# A nanobody against a sigma factor, one swap at a time

## The target and its site

Our target is a Sigma-70 family RNA polymerase sigma factor from Cytophagales, possibly shown here as a single domain. Proteins of this family help RNA polymerase find the promoters where transcription starts. Everything that follows, structures and binding effects alike, was predicted by computation; nothing was measured at the bench.

Target sequence: MPKQTPDIHEDESLIRAYQNSGDMQVVGVLFKKYMHLVYGVCLKYFKNKEESQDAVMQIFEKLTDKLQTQEVDNFKSWLYVLSKNHCLMQLRSVKYKNQQVTKDIDSTHVESDLLMHHNDEPLLEEDLQELEKCIEELQNEQKRCIELFYLENRSYKEVEEATNYDLKKVKSYIQNGKRNLKICMEKNSER

The site lies mostly on helices near the start of the chain, from His9 to Ser21 and on through Gln25, Val26 and Val29, with Ser189 and Glu190 joining from the far end. It mixes acids (Glu10, Glu12, Glu190), one base (Arg16) and greasy residues (Leu14, Val26, Val29).

The binder is a nanobody, numbered here simply by position along its chain.

Starting design: EVQLQESGGGLVQAGGSLRLSCAASGSTDSISSYGWYRQAPGKQREVVAVIVSGDRAYYVDSVKGRFTISRDNAKNTVYLQMNSLKPEDTAVYYCNVLVRRGKPINEWGKGTLVTVSS

The predicted pose of the binder on its target:
């Protein structure tokens, strides 16, 4: 059987399973595959870990609503646009301006509310904590390249310049780092 | 264009096993995904297992470790091996395929009843 593009078929299968059942675990599996992309987009715009974690949760909520009825040809690209648009809307709001001033003075209050809220939120927060743990468990070179490439949205050349690894090593570290991150996330979610 | 025929349902005691089969016929070259769903009386249809990539599969938590989805591409048949059955598994089980004809379209079997007695 000829090799197909696995990510497109897998995403399509999970989207259909979600649309056919409304099963939140299915859409959670799909989101977990790309959570590093979403978090990286949020960090690029907010430059704040707590605000980015909040935005990831809000984007997941929007995803579950929109995906119920929308035809999505390329889920990764669609999710990137959804995430980017969410972050831009937040930055333009009066709420973000007020929150930015508050964050400069005291950000502890916002973090406490997030950590102590509603039963459904602890499951998503656990997934975000697992992502952070899995990134920290990467070998140093892989971690650095993953952080620059995905979280700071740098090109291969920019990663090469920032790390002084040659381009071939940069690509290898990113590929292996991605693979190891995926394995770590899948292993931890089985429990 | 694609027709699905489920078989293998029936009555079984708790702790027992059943193997469901779903044979696909017609324009099977356009099938991109196979799955099993179930619906108990008065409940919403839920996903049981979906083949997501190659032989990798998604399972709902309540069946992990007990159920196994597999396929035989030569026969265009998907299977659901159900072990350690519980009364809560009692439902009509539906085969589903995703057919790519421009846009993706679901095709459903008529279902096969599985009853697990205590």
């Amino acid at each position: 059987m000829p090799k197909q593009t696995p990510d497109i078929h897998e995403d399509e299968s999970l989207i259909r399973a979600y649309q056919n059942s409304g099963d939140m675990q299915v859409v959670g599996v799909l989101f977990k595959k790309y959570m590093h992309l979403v978090y990286g987009v949020c960090l690029k715009y907010f430059k704040n870990k707590e605000e980015s974690q909040d935005a990831v949760m809000q984007i997941f909520e929007k995803l579950t609503d929109k995906l119920q009825t929308q035809e999505v040809d390329n889920f990764k690209s669609w999710l990137y646009v959804l995430s980017k648009n969410h972050c831009l809307m937040q930055l333009r709001s009066v709420k973000y301006k007020n929150q930015q001033v508050t964050k400069d003075i005291d950000s502890t209050h916002v973090e406490s509310d997030l950590l102590m809220h509603h039963n459904d939120e602890p499951l998503l927060e656990e997934d975000l904590q697992e992502l952070e743990k899995c990134i920290e468990e990467l070998q140093n070179e892989q971690k650095r390249c993953i952080e620059l490439f995905y979280l700071e949205n740098r090109s291969y050349k920019e990663v090469e310049e920032a790390t002084n690894y040659d381009l071939k090593k940069v690509k290898s570290y990113i590929q292996n780092g991605k693979r190891n991150l995926k394995i770590c996330m899948e292993k931890n979610s089985e429990r | 264009e694609v027709q699905l025929q489920e078989s293998g349902g029936g009555l079984v005691q708790a702790g027992g096993s059943l193997r469901l089969s779903c044979a696909a016929s017609g324009s099977t070259d356009s099938i991109s995904s196979y799955g099993w769903y179930r619906q108990a009386p008065g409940k919403q249809r839920e996903v049981v297992a979906v083949i997501v990539s190659g032989d990798r599969a998604y399972y709902v938590d309540s069946v992990k470790g007990r159920f196994t989805i597999s396929r035989d591409n030569a026969k265009n048949t998907v299977y659901l091996q159900m072990n350690s059955l519980k009364p809560e598994d009692t439902a009509v089980y539906y085969c589903n395929v995703l057919v790519r004809r421009g846009k993706p379209i679901n095709e459903w079997g008529k279902g096969t009843l599985v009853t697990v007695s205590s």

In the starting model, the binder's Arg100 formed a salt bridge with the target's Glu12. Binder residues Val52 and Tyr58, both in CDR2, lay against Glu10 and Leu14, and against Val26 and Val29, respectively. Ser33 in CDR1 and Asn106 in CDR3 hydrogen-bonded to the target's Ser13 and Asn20.

## CDR1 and the far end of CDR2

The first mutant carried two swaps: histidine in place of Ser32 in CDR1, and phenylalanine in place of Tyr58 in CDR2. The pair was predicted to strengthen binding, and it became the working design. Ser32 had only grazed His9 and Ser13, and His32 still only grazed His9. Phe58 kept Val26 and Val29 and added Leu14 and Gln25. Losing tyrosine's hydroxyl probably suited this greasy patch, though the two swaps were not tested apart.

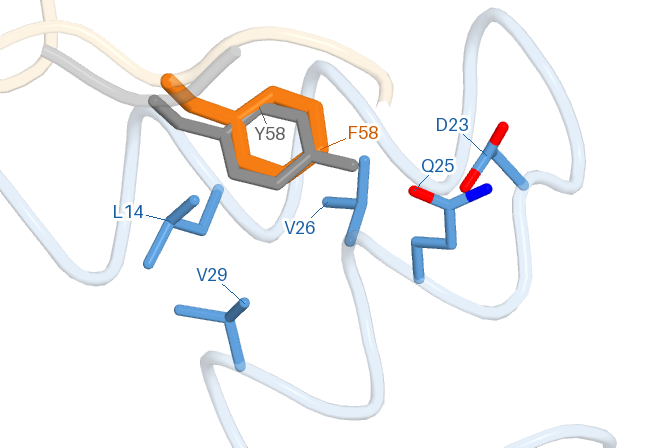
Phenylalanine in place of Tyr58, near the target's Leu14, Asp23, Gln25, Val26 and Val29; the old side chain is gray, the new one orange and the target's residues blue. Each close-up shows one of several predicted models, with close polar atoms joined by dashes; a bond that most other predictions lack is treated as absent in the text.

The next mutant put tyrosine in place of Phe58 and, in CDR3, glutamate in place of Asn106. Together they were computed to be unfavorable, so the working design stayed as it was. Tyr58 touched Val26 and Val29 but no longer Leu14 or Gln25. Glu106 still hydrogen-bonded to Asn20, while nearby Tyr37 lost its own bond to that residue. The polar hydroxyl may again have been a poor match for the greasy patch, but the glutamate could share the blame.

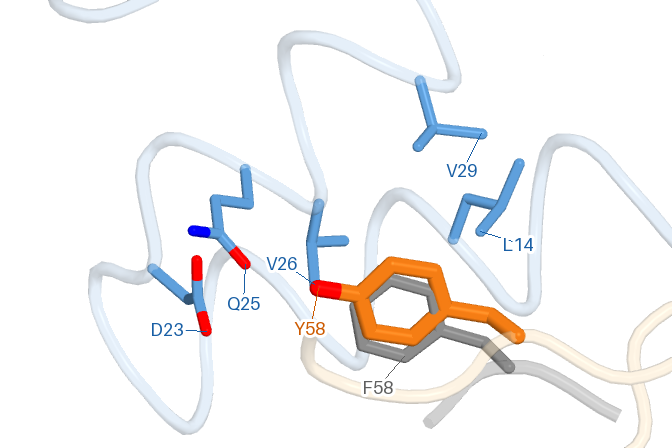
Tyrosine in place of Phe58, with the target's Leu14, Asp23, Gln25, Val26 and Val29.

## CDR3 across from Glu12

Here methionine took the place of Arg100 in CDR3. This swap was predicted to weaken binding greatly, and it was dropped. Arg100 had held a salt bridge with the target's Glu12; with Met100, the model no longer settled on a dependable placement, so there were no new contacts to read. The likely reason is charge: methionine has none to offer an acid.

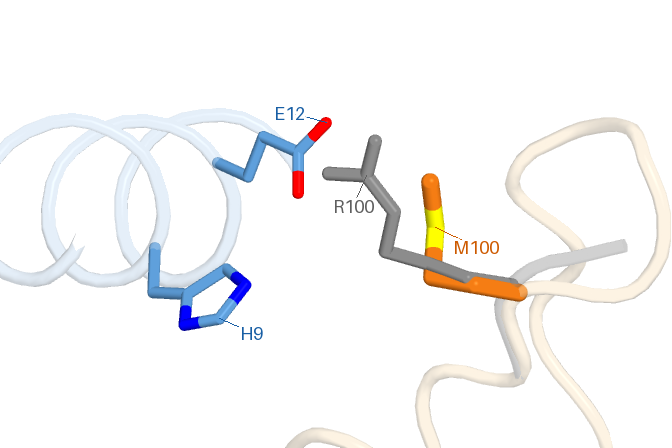
Methionine in place of Arg100, laid onto the earlier design's pose, with the target's His9 and Glu12.

Another mutant paired serine in place of Asp29, in CDR1, with isoleucine in place of Val99, in CDR3. Expected affinity was essentially unchanged, and the working design stayed put. Neither position had a steady contact with the target before or after, which probably explains the flat result. Small shifts elsewhere, such as Pro104 losing a backbone hydrogen bond to Arg16, made no clear difference.

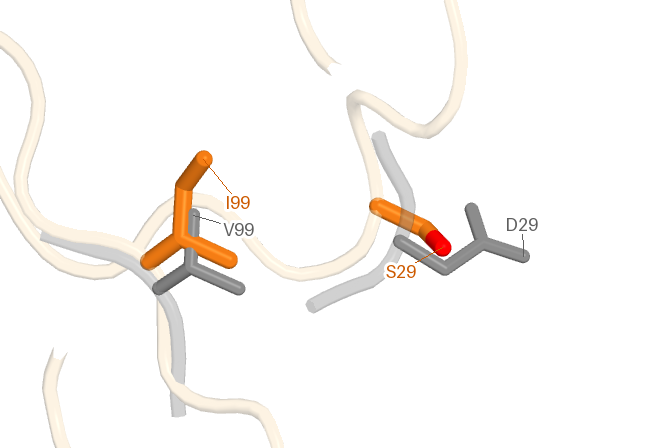
Serine in place of Asp29 and isoleucine in place of Val99, with no target residue close enough to be drawn.

## CDR2 over Glu10 and Leu14, and its CDR3 neighbor

Next came leucine in place of Val52, in the middle of CDR2. On its own, this swap was predicted to make the nanobody bind more tightly, and it was carried forward. Val52 had touched Glu10, Ser13 and Leu14. Leu52 gave up Ser13, kept the other two and gained a backbone hydrogen bond to His9, while the binder's Arg56 came to rest against Glu10. Leucine's larger nonpolar side chain is a plausible reason.

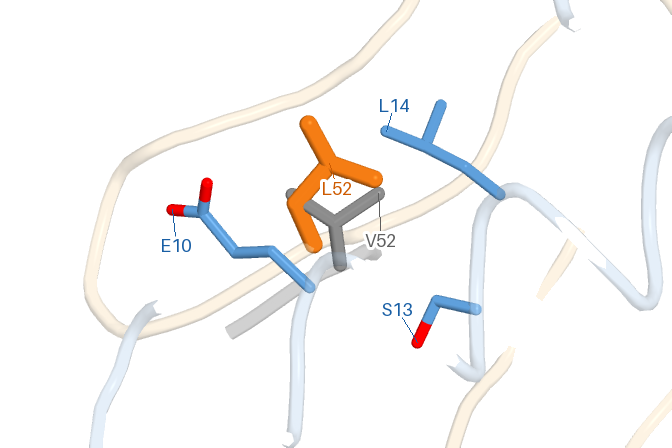
Leucine in place of Val52, with the target's Glu10, Ser13 and Leu14.

One mutant then changed two loops at once: threonine in place of Leu52, and aspartate in place of Pro104 in CDR3. The computed effect was strongly unfavorable, and the working design was kept. Leu52 had its contacts with His9, Glu10 and Leu14, and Pro104 lay against Arg16; the mutant gave no reliable pose to compare. Both swaps traded nonpolar side chains for polar ones, which may have cost contact, but their separate shares are unknown.

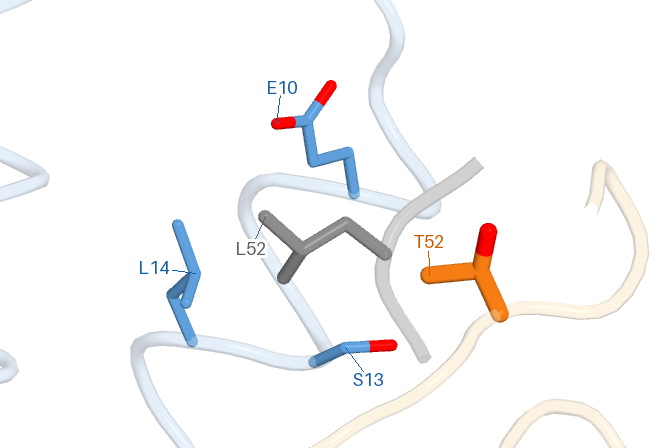
Threonine in place of Leu52, with the target's Glu10, Ser13 and Leu14.

In CDR3, glycine in place of Leu98 was expected to reduce affinity, and it went no further. Leu98 had rested on the target's Glu12 and Arg16, while Gly98 only brushed Arg16. Hydrogen bonds from His32 and Ser33, and the backbone one from Leu52, also disappeared; a few new contacts with Ser13 and Ala17 did not make up for them. Glycine has no side chain to cover the surface, which fits the result.

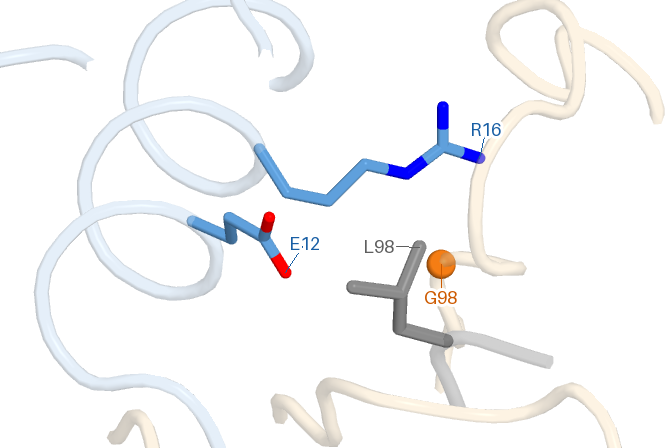
Glycine in place of Leu98, with the target's Glu12 and Arg16.

Back in CDR2, glutamate stood in place of Ile51. The prediction showed no real change in binding, so the working design remained. Ile51 had only skimmed Ser13, and so did Glu51. With so little contact at stake, even a switch from greasy to charged seems to have mattered little, although Leu98 lost its touch on Glu12.

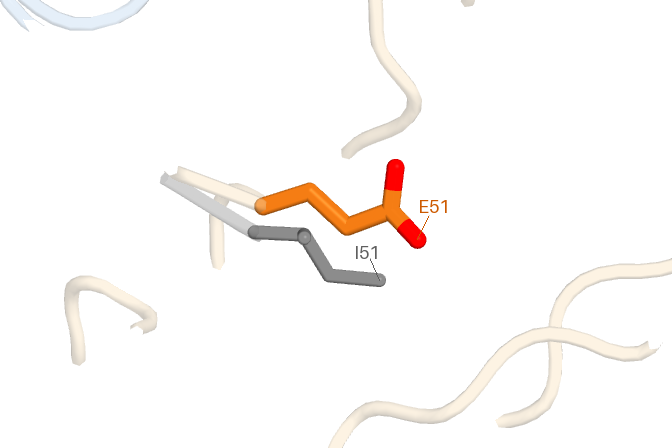
Glutamate in place of Ile51, with no target residue close enough to be drawn.

Serine in place of Phe58 came next, as a single swap. It was predicted to bind far more weakly and was set aside. Phe58 had covered Leu14, Gln25, Val26 and Val29; the serine mutant produced no trustworthy pose. A small polar side chain probably cannot replace the broad nonpolar face of an aromatic ring here.

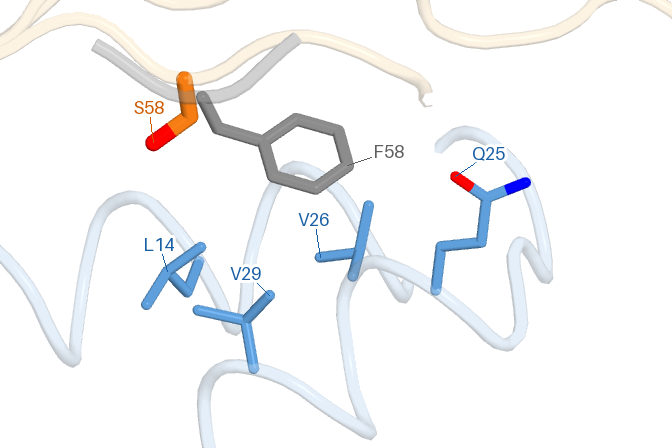
Serine in place of Phe58, laid onto the earlier design's pose, with the target's Leu14, Gln25, Val26 and Val29.

Tyrosine in place of Arg56, also in CDR2, was computed to be unfavorable, and the working design held. Arg56 had formed salt bridges with two target acids, Glu10 and Glu190. Tyr56 made no steady contact, and neighboring Ser53 let go of Glu10 too. The simplest reading is that tyrosine lacks the positive charge these acids favor.

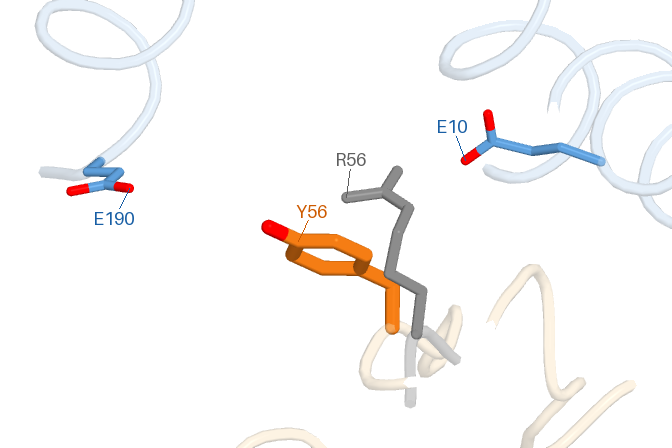
Tyrosine in place of Arg56, with the target's Glu10 and Glu190.

The following mutant swapped leucine in place of Ile51 and isoleucine in place of Leu52. The combination was predicted to weaken binding, and it was not kept. Leu51 still only skimmed Ser13. Ile52 stayed against Glu10 and Leu14 but lost the backbone hydrogen bond to His9, and Arg56 and Phe58 each lost a contact. Isoleucine is as greasy as leucine, so side-chain shape may matter at position 52, if that swap was the cause.

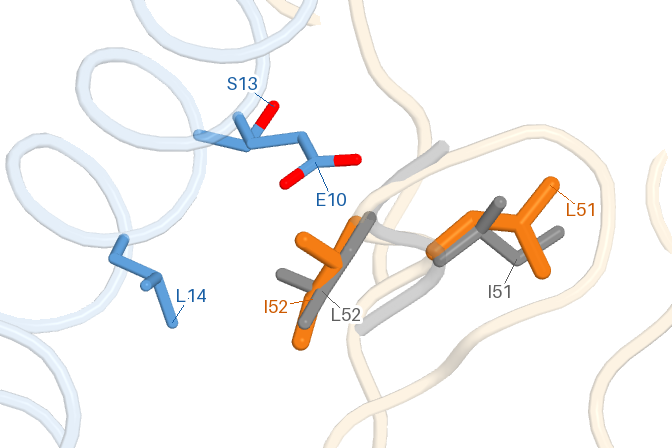
Isoleucine in place of Leu52 and leucine in place of Ile51, with the target's Glu10, Ser13 and Leu14.

## CDR1 and CDR2, side by side

In CDR1, arginine in place of Ser33 was expected to reduce affinity severely, so it was rejected. Ser33 had hydrogen-bonded to the target's Ser13. With Arg33 the model found no dependable pose, and the likeliest cause is size: a long side chain where a small one had fitted.

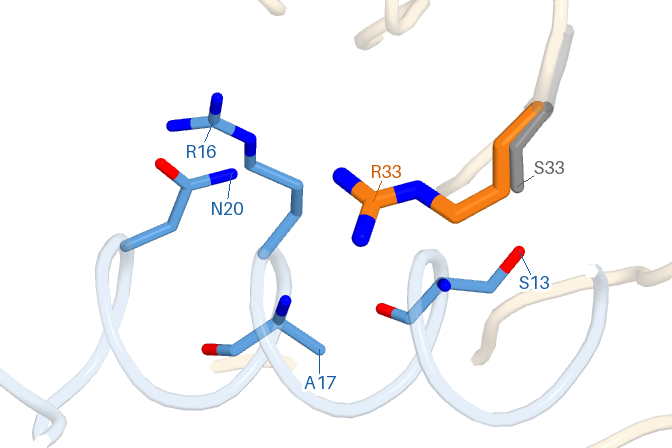
Arginine in place of Ser33, laid onto the earlier design's pose, with the target's Ser13, Arg16, Ala17 and Asn20.

Lysine in place of Leu52 might look tempting with Glu10 so close. Yet this single swap was computed to be highly unfavorable, and the working design stood. Leu52's contacts with His9, Glu10 and Leu14 had no readable successor, because the pose was again unreliable. A charged side chain was probably a poor substitute for a nonpolar one against Leu14.

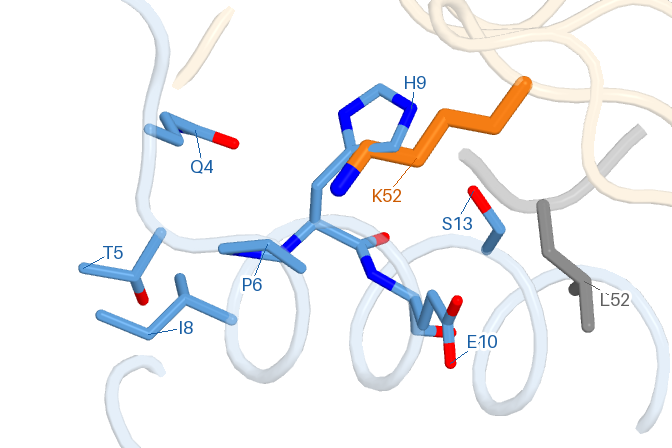
Lysine in place of Leu52, laid onto the earlier design's pose, with the target's Gln4, Thr5, Pro6, Ile8, His9, Glu10 and Ser13.

Another double mutant placed isoleucine in place of both His32 and Leu52. It was predicted to bind more weakly, and neither swap was carried forward. His32 had hydrogen-bonded to His9 and Glu12, whereas Ile32 merely lay against His9. Ile52 kept Glu10 and Leu14 but again lacked the backbone bond to His9. Isoleucine's side chain cannot form hydrogen bonds, which may explain part of the loss; the share of each swap stays open.

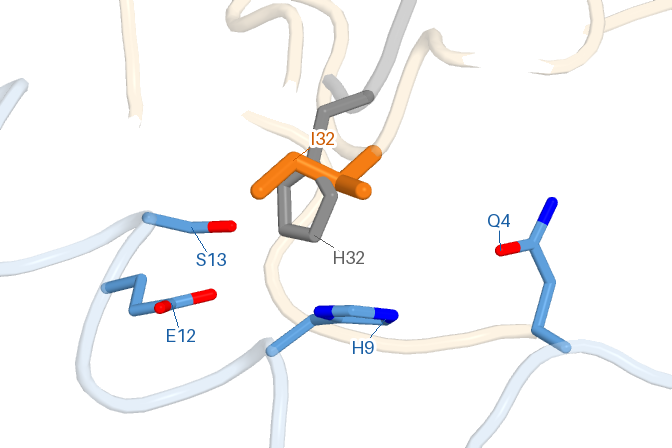
Isoleucine in place of His32, with the target's Gln4, His9, Glu12 and Ser13.

## CDR3 beside Arg16

Here leucine took the place of Pro104. By itself, the swap was predicted to strengthen binding, and it entered the working design. Pro104 had lain against Arg16 alone; Leu104 reached both Glu12 and Arg16 and made a backbone hydrogen bond to Arg16. His32 gained a bond to Ser13 but lost one to His9, and Leu98 drew away from Glu12. Leucine's larger, more flexible nonpolar side chain probably helped it cover more of the target.

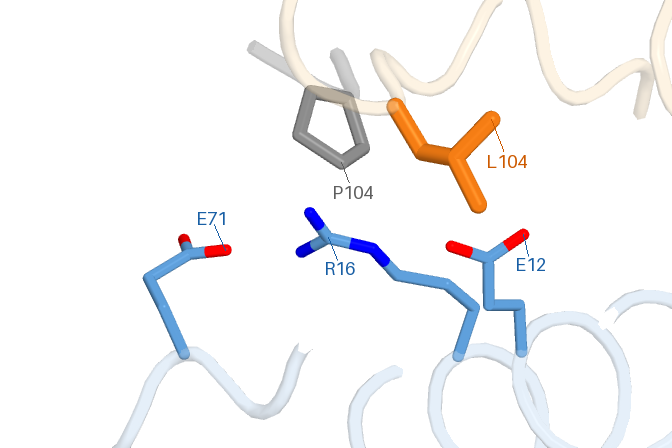
Leucine in place of Pro104, with the target's Glu12, Arg16 and Glu71.

That mutant was the overall best. It carries His32, Leu52, Phe58 and Leu104, and is predicted to bind far more tightly than the starting design.

Final design: EVQLQESGGGLVQAGGSLRLSCAASGSTDSIHSYGWYRQAPGKQREVVAVILSGDRAFYVDSVKGRFTISRDNAKNTVYLQMNSLKPEDTAVYYCNVLVRRGKLINEWGKGTLVTVSS

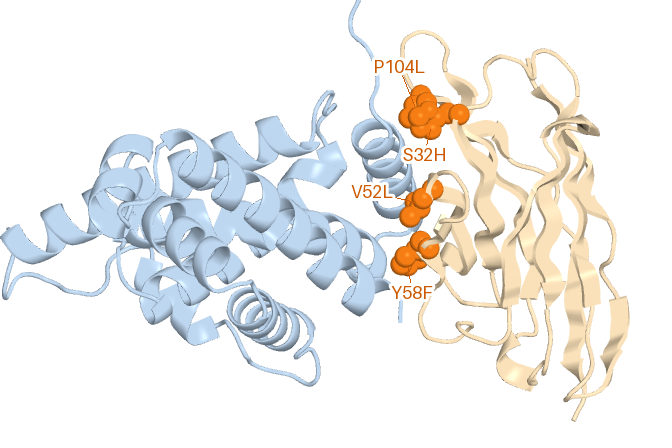
The whole final complex, with the target in pale blue, the binder in pale orange, and the side chains that differ from the start as orange spheres.

## What this target wants from a binder

The predictions favor greasy side chains over the helix surface. At position 58, keep a large aromatic: serine alone was badly unfavorable, and phenylalanine looks better than tyrosine, though those two were compared only alongside other swaps. At position 52, leucine beat valine and lysine in single swaps; threonine and isoleucine also fared poorly, but always with a partner. Leucine is favored at 98 over glycine, and at 104 over proline.

They also favor positive charge facing the acids: Arg100 for Glu12, and Arg56 for Glu10 and Glu190. Position 33 calls for something small and polar beside Ser13, not a bulky arginine. His32 and Asn106 make fitting hydrogen bonds in the model, but their own contributions were never isolated.

Position 51 tolerated glutamate, and 29 and 99 tolerated a joint change, so they offer little leverage. Above all, avoid putting polar or charged side chains where the greasy contacts sit, or removing the arginines that meet the acids. Whether any of these designs truly binds remains to be tested.